User: How can a nanobody grip a surface where greasy and aromatic side chains lie among charged ones? The target is a methyltransferase type 11 domain-containing protein from the TACK group.

Target sequence: MSTAMVFERLWSRYDRWYERNRVIAENELRAVQGLGLRGRGVEVGVGTGWFASRLGVEYGVDPSTAMLRVARRRGVEAVQGVGEALPLRSGSMDYVLLIVTLCFVDDPAAVVEEAARVARRGGSVAACIVPRDSAWGRYYMERRTESPFYRVARFYTVSEVEDMMREAGLMIDAYSSVLRFPPWGKPVEEEPEPSPRGGFVCVKAVKP

Starting nanobody: EVQLVESGGGLVQAGGSLRLSCVASGIDIKFLLMAWYRQPPGNERDWVATILNSNTGYADSVKGRFTVSRDNAKNTLYLQMNSLEPEDTATYYCWDFLLDIWGQGTLVTVSS

Structure prediction before any mutation:
Amino acid sequence: MSTAMVFERLWSRYDRWYERNRVIAENELRAVQGLGLRGRGVEVGVGTGWFASRLGVEYGVDPSTAMLRVARRRGVEAVQGVGEALPLRSGSMDYVLLIVTLCFVDDPAAVVEEAARVARRGGSVAACIVPRDSAWGRYYMERRTESPFYRVARFYTVSEVEDMMREAGLMIDAYSSVLRFPPWGKPVEEEPEPSPRGGFVCVKAVKP
Amino acid sequence: EVQLVESGGGLVQAGGSLRLSCVASGIDIKFLLMAWYRQPPGNERDWVATILNSNTGYADSVKGRFTVSRDNAKNTLYLQMNSLEPEDTATYYCWDFLLDIWGQGTLVTVSS
Repeated sequence: MSTAMVFERLWSRYDRWYERNRVIAENELRAVQGLGLRGRGVEVGVGTGWFASRLGVEYGVDPSTAMLRVARRRGVEAVQGVGEALPLRSGSMDYVLLIVTLCFVDDPAAVVEEAARVARRGGSVAACIVPRDSAWGRYYMERRTESPFYRVARFYTVSEVEDMMREAGLMIDAYSSVLRFPPWGKPVEEEPEPSPRGGFVCVKAVKP
Repeated sequence: EVQLVESGGGLVQAGGSLRLSCVASGIDIKFLLMAWYRQPPGNERDWVATILNSNTGYADSVKGRFTVSRDNAKNTLYLQMNSLEPEDTATYYCWDFLLDIWGQGTLVTVSS
């Protein structure tokens, strides 16, 4: 199997959702940008680097070496690892970013603990989710989708993520949210709101 | 060369059980999104079950009766099928999302 064929398949298969759903994807990107994260950061569950490359996140972690090859071509310093045991030194990052990652890991609380360990004192941990109790969370759970990933996702509420962050010793700092229009409706361009309400909600916490 | 090879199909009476296997070679299935599909005679291929890490999802028609699992040491995906019904008769395929590859399939026939 040629390297070019593998790369073409990964790009086509993994990123196609973002291309087909550009308004939604751009809204989500703006929600993450609304957190104002600065400095040296890492995205845990970096995948192909779609978010990291557009946000300027320097580092990425993903268990899939095929995904890492794509992320590296996008300029991300991508390393192999799992969120429950990050291959990063304690206190090494200004921020740790978990974008739609917790719903796919075996132990989301352990991932948040590792994120807290890796963040420096005064640094941030941010997690972005599709809340279970949102119109979008219910829509994805109740309907067949083109994305096979939502067929296996475990959806969490904002409160459950906040509890994980508090248990990891983090202090909740801010919210950034989008996707306030119905999931069955025509996509609408949005500016993020600093609230925990929406179909895509980022929770930012600070390591004291 | 990457291959997925299904086995374990056969003829079984309604109410019976079967365990399908999908052995992967040339690719490590640990951490991959993988799925089972089935194609009933004369019909389109239907989704059955998906697995990613410990997360699983099932089509409504098989929920509670079928279980997808993986043995990473053997690089093998399984589908345990219980309480089989004639409507479960189909060729069963395993599928890998990353490379979009399919096995050749294994036929399951459920007699009444």

Model: It has to cover nonpolar surface while leaving polar groups with partners or water. All structures and binding outcomes here are computed, not measured. Numbering runs sequentially along each chain, not by an antibody scheme.

Of the nanobody's three binding loops, CDR3 lies against the target's N-terminal helix, CDR2 meets the target's Phe104 and Val152, and CDR1 reaches its Pro63 and Phe149. Each step edits the working design, the best nanobody so far.

User: What comes of glutamate in place of Asn55, in CDR2?

Model: A large predicted loss, so the starting design stays. Asn55 hydrogen-bonds to the target's Arg154 and the backbone of Cys103 and Val152. Glutamate might pair with arginine, but it cannot donate hydrogen bonds to backbone carbonyls, which may be why no reliable pose emerges.

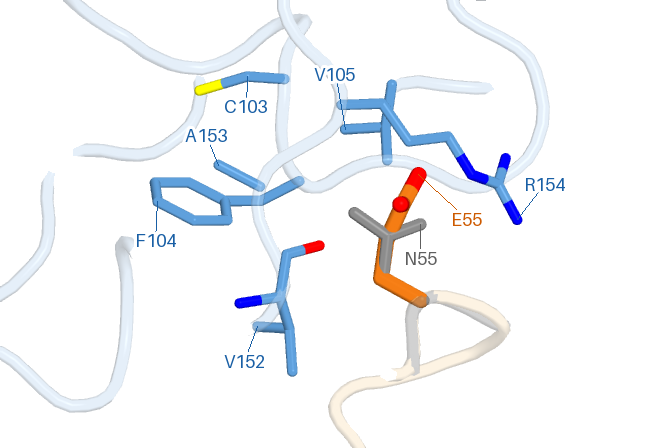
Glutamate in place of Asn55, laid onto the earlier pose near Cys103, Val152 and Arg154, with the old side chain gray, the new one orange and target residues blue. Here and below, any dashes link polar atoms that lie close in one sampled model; some don't hold up in repeat predictions, and the text doesn't count them.

User: And phenylalanine in place of Leu52 with valine in place of Asn55, both in CDR2?

Model: A predicted gain, and the pair enters the working design. Phe52 keeps leucine's contacts with the target's Phe104 and Phe149 but leaves Val152. Val55 trades asparagine's hydrogen bonds for packing against the target's Phe104, Val105 and Val152. Nonpolar contact seems to suit this patch, though neither edit can be credited alone.

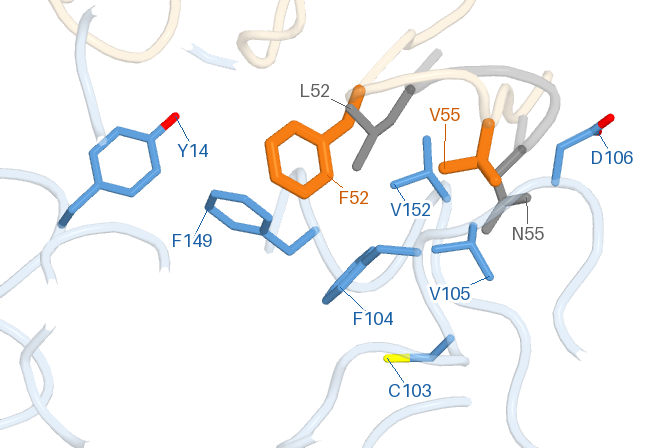
Phenylalanine in place of Leu52 and valine in place of Asn55, with the target's Phe104, Val105, Phe149 and Val152.

User: What about tyrosine in place of Ile27 in CDR1, with valine in place of Leu99 in CDR3?

Model: The score is essentially unchanged, and neither is kept. Tyr27 reaches the target's Val6, where isoleucine has no steady contact. Val99 still touches the target's Met1 and Val6 and keeps a backbone hydrogen bond to Arg9, but stops nestling against that arginine. Small gains and losses may cancel.

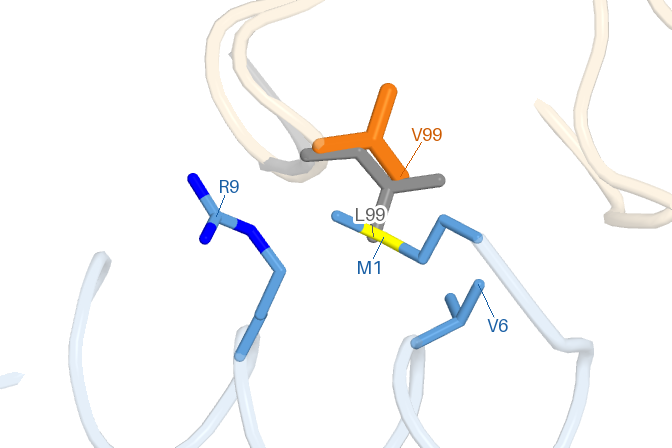
Valine in place of Leu99, with the target's Met1, Val6 and Arg9.

User: Suppose serine goes in place of Phe31 in CDR1, and glutamate in place of Phe52.

Model: That is far inferior by the score, with no dependable pose, so both rings stay. Phe31 rests on the target's Pro63 and Ser64, and Phe52 on its Phe104 and Phe149. Serine probably covers too little, while glutamate would bring a charge among aromatic rings. Either could be responsible.

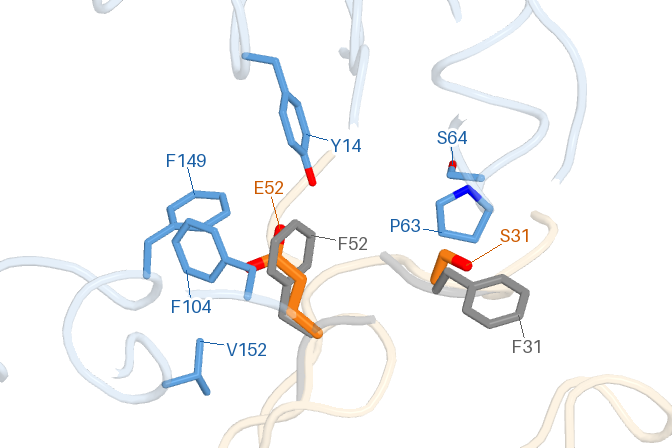
Serine in place of Phe31 and glutamate in place of Phe52, laid onto the earlier pose near the target's Pro63, Ser64, Phe104 and Phe149.

User: How does glutamate in place of Thr50 in CDR2 fare, with arginine in place of Leu99?

Model: The predicted loss is large, and the pair is dropped. Thr50 touches the target's Val152, and Leu99 its Met1, Val6 and Arg9. The variant finds no convincing pose, perhaps because both edits put charge on nonpolar surface, and Arg99 would also face another arginine.

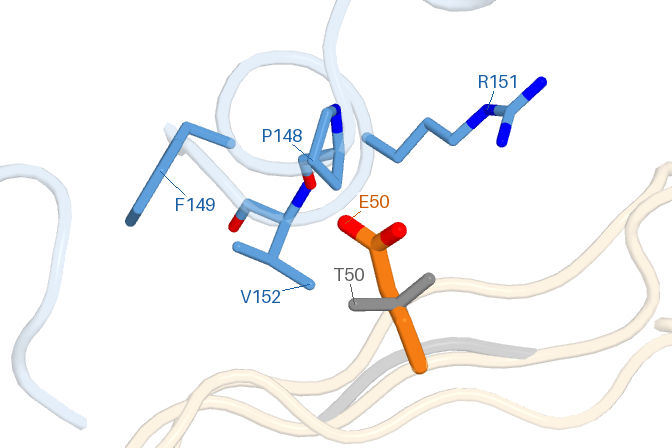
Glutamate in place of Thr50, laid onto the earlier pose near the target's Phe149, Arg151 and Val152.

User: And methionine in place of Phe31, with asparagine in place of Leu99?

Model: This step is also far inferior by the score and is discarded. No trustworthy pose remains. Flexible methionine may cover the target's Pro63 less well than a ring, and polar asparagine may suit its Met1 and Val6 poorly, but the effects cannot be separated.

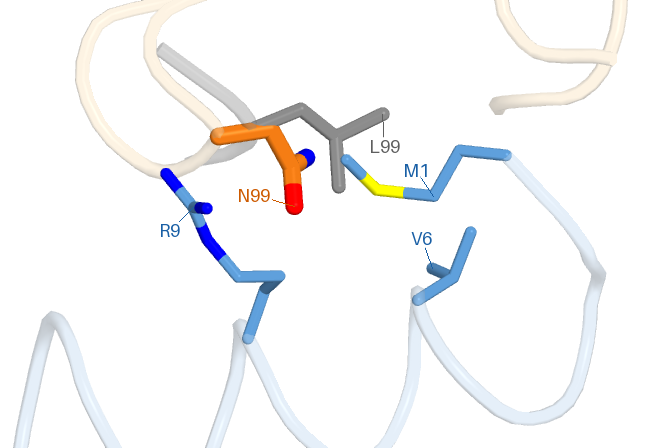
Asparagine in place of Leu99, laid onto the earlier pose near the target's Met1, Val6 and Arg9.

User: What does aspartate in place of Phe97, in CDR3, do alone?

Model: It brings a large predicted loss, so Phe97 stays. The ring lies against the target's Arg13, Tyr14, Pro148 and Phe149, bridging two helices. With aspartate the nanobody docks differently, forming salt bridges to the target's Arg54 and Arg74. Those evidently do not make up for the original fit.

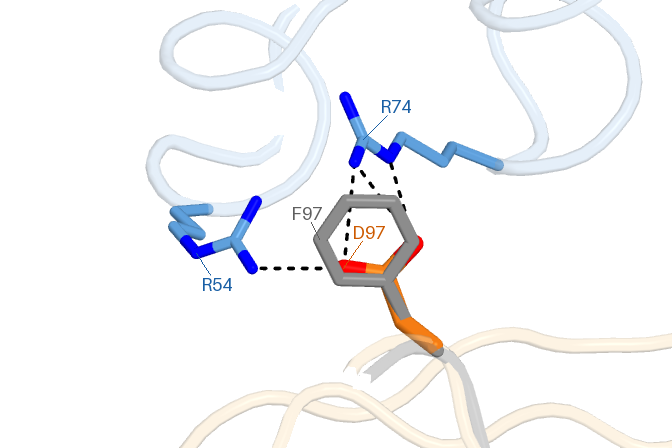
Aspartate in place of Phe97 near the target's Arg54 and Arg74, with the old binder laid onto the new pose.

User: Next, asparagine in place of Val55, with phenylalanine in place of Leu98 in CDR3?

Model: By the score it is far inferior, and neither is adopted. Val55 sits against the target's Phe104, Val105 and Val152, and Leu98 against its Leu10 and Tyr14. The variant's pose is uncertain. Asparagine is compatible with the starting design, so the trouble may be the new ring or the combination.

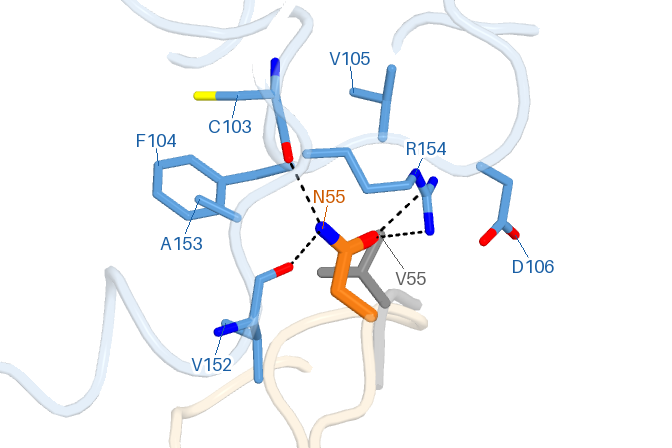
Asparagine in place of Val55, with the target's Phe104, Val105, Val152 and Arg154.

User: What if phenylalanine goes in place of Leu98 and also in place of Tyr58, in CDR2?

Model: A plain predicted loss, leaving the working design as it is. Position 58 loses a faint contact with the target's Arg144. Phe98 adds the target's Met67 and Phe149 to leucine's partners, but the binder's Leu32 loses Met67 and its Phe97 loses Tyr14. The larger ring may crowd its neighbours.

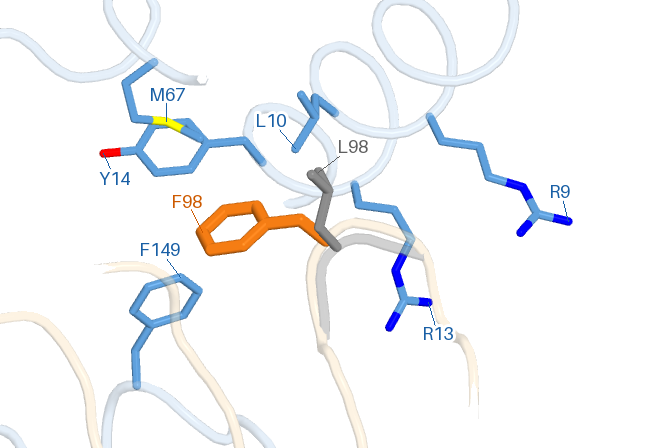
Phenylalanine in place of Leu98, with the target's Leu10, Tyr14, Met67 and Phe149.

User: How about serine in place of Leu98, with valine in place of Leu99?

Model: This pair is superior by the score and is carried forward. Ser98 still touches the target's Leu10 and now hydrogen-bonds to Tyr14. Val99 preserves leucine's contacts, and the binder's Asp100 gains a salt bridge to the target's Arg13. Smaller side chains may let the loop settle better, though neither edit is isolated.

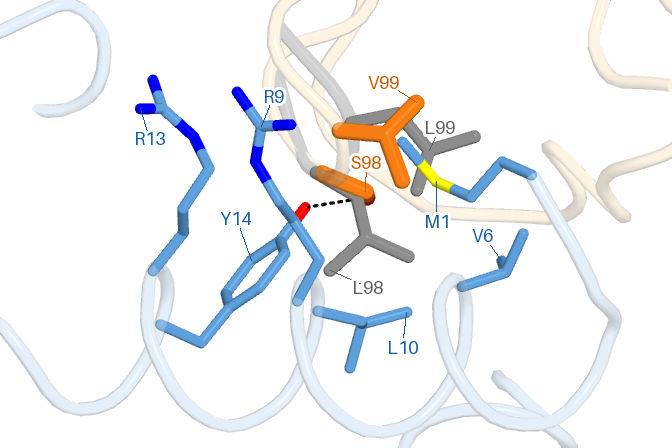
Serine in place of Leu98 and valine in place of Leu99, with the target's Val6, Arg9, Leu10 and Tyr14.

User: And arginine in place of Ser54 in CDR2, with leucine in place of Phe97?

Model: The result is a large predicted loss, and both are set aside. Ser54 hydrogen-bonds to the backbone of the target's Asp106, where arginine may be too bulky. Leucine may not fill the ring's space beside the target's Tyr14 and Phe149. No firm pose is available to decide.

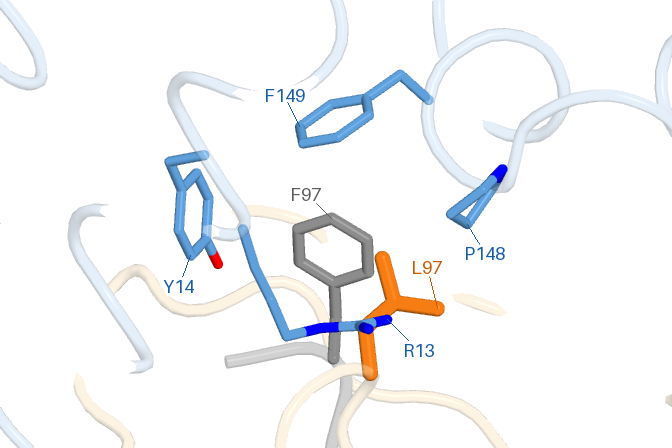
Leucine in place of Phe97, laid onto the earlier pose near the target's Arg13, Tyr14, Pro148 and Phe149.

User: What follows from threonine in place of Leu32 in CDR1, with glutamate in place of Tyr58?

Model: A far inferior score, so neither is retained. Leu32 leans on the target's Tyr14, and the backbone of Tyr58 hydrogen-bonds to its Arg144. The variant has no reliable pose. Threonine may be too short and polar, though the added charge could also matter.

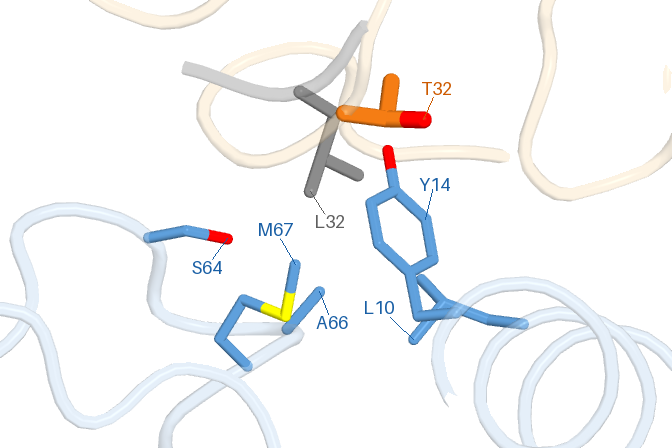
Threonine in place of Leu32, laid onto the earlier pose near the target's Leu10, Tyr14 and Met67.

User: And phenylalanine in place of Ile27, with arginine in place of Leu32?

Model: The predicted loss is again large, and the working design stands. Ile27 by now rests on the target's Val6, which Phe27 only grazes. Arg32 loses leucine's contact with the target's Tyr14, and the binder's Leu33 loses its backbone hydrogen bond to that tyrosine. CDR1 appears to loosen.

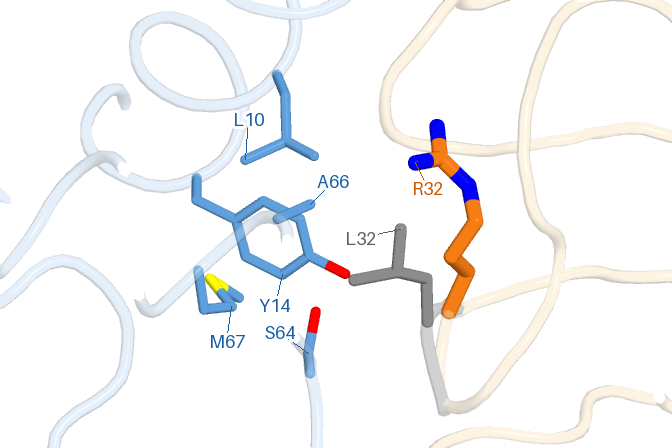
Arginine in place of Leu32, with the target's Leu10, Tyr14 and Met67.

User: What about phenylalanine in place of Leu33 in CDR1, with threonine in place of Phe97?

Model: It scores as far inferior and is not kept. Both original residues touch the target's Pro148 and Phe149. No credible pose results, which suggests that a ring at 33 cannot stand in for the one at 97, or is itself too big.

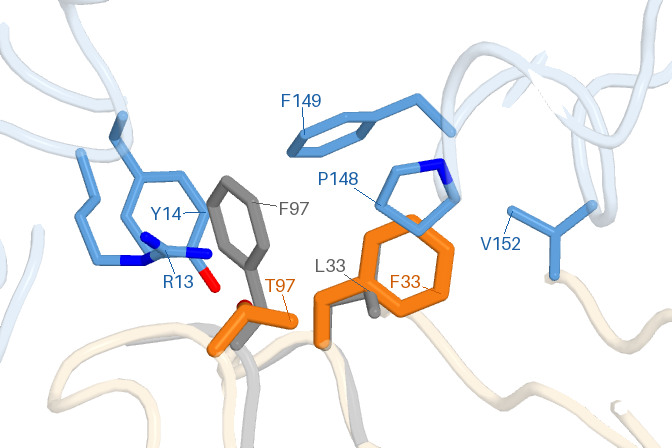
Phenylalanine in place of Leu33 and threonine in place of Phe97, laid onto the earlier pose near the target's Tyr14, Pro148 and Phe149.

User: How does aspartate in place of Val99 do?

Model: It gives a large predicted loss, so valine remains. The target's Arg9 might seem a partner for an acid, but Val99 also covers its Met1 and Val6. The pose becomes unreliable, suggesting that this position needs nonpolar contact more than charge pairing.

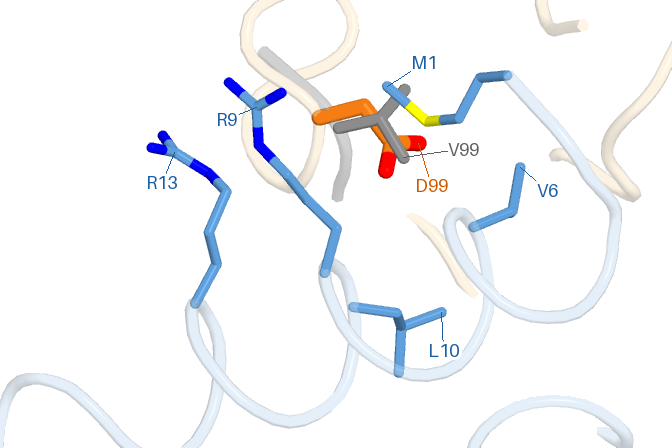
Aspartate in place of Val99, laid onto the earlier pose near the target's Met1, Val6 and Arg9.

User: And leucine in place of both Phe97 and Ser98?

Model: Far inferior by the score, so both are dropped. No dependable pose forms, and serine's hydrogen bond to the target's Tyr14 cannot persist. Since earlier working designs tolerate Leu98, the likelier cause is removing the ring that meets the target's Tyr14 and Phe149.

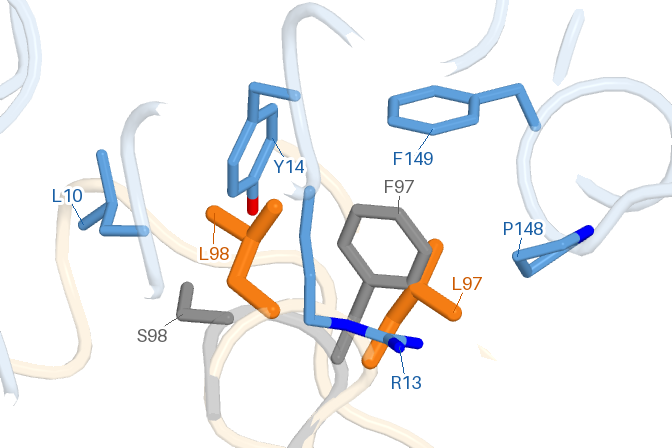
Leucine in place of both Phe97 and Ser98, laid onto the earlier pose near the target's Leu10, Tyr14 and Phe149.

User: What happens with lysine in place of Leu33?

Model: The predicted loss is large, and leucine stays. It lies against the target's Pro148 and Phe149, which offer no counter-charge. Burying lysine there would probably be costly, and no convincing pose appears.

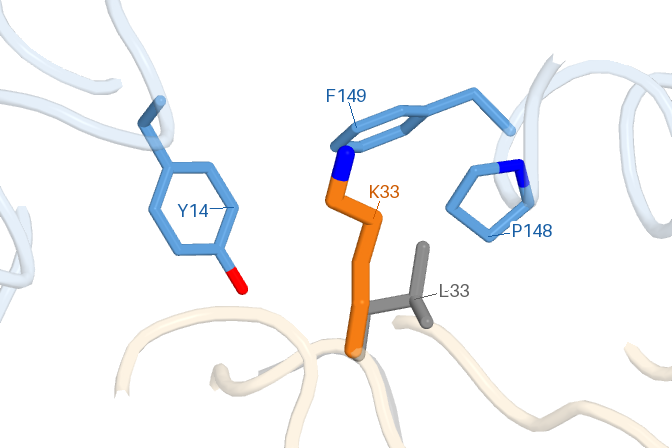
Lysine in place of Leu33, laid onto the earlier pose near the target's Tyr14, Pro148 and Phe149.

User: And serine in place of Lys30, in CDR1?

Model: That yields a predicted gain and joins the working design. Lys30 only brushes the target's Ser64 and Gln80, and serine brushes Ser64 alone. These contacts do not explain the improvement.

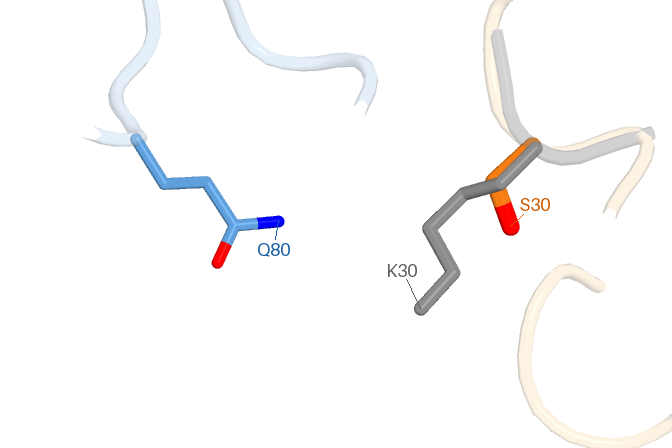
Serine in place of Lys30, with the target's Gln80.

User: Which design is best overall, and what does this target want?

Model: The best carries Ser30, Phe52, Val55, Ser98 and Val99, and is far superior to the start by the score.

Final nanobody: EVQLVESGGGLVQAGGSLRLSCVASGIDISFLLMAWYRQPPGNERDWVATIFNSVTGYADSVKGRFTVSRDNAKNTLYLQMNSLEPEDTATYYCWDFSVDIWGQGTLVTVSS

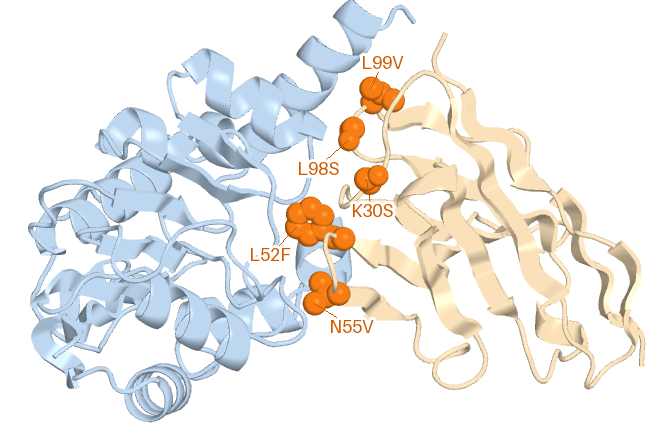
The whole final complex, with the target pale blue, the binder pale orange and side chains that differ from the start as orange spheres.

The predictions favor a nonpolar core: the binder's Phe97 against the target's Arg13, Tyr14, Pro148 and Phe149, with Leu33 alongside. They also favor a small nonpolar residue at 99 over the target's Met1, Val6 and Arg9.

With less certainty, because the edits come in pairs, they favor Phe52 and Val55 around the target's Phe104, Phe31 on its Pro63, and Leu32 on its Tyr14. Serine suits 30 and 98, although the Ser98 hydrogen bond is absent from the final model. Polar support comes from the binder's Asn53 and Ser54 bonding to target backbone, Tyr37 to the target's Arg151, and Asp100 to its Arg13.

The predictions argue against removing the ring at 97, probably against extra bulk at 98, and against charge at 33, 55, 97 or 99, even where a target arginine lies close by.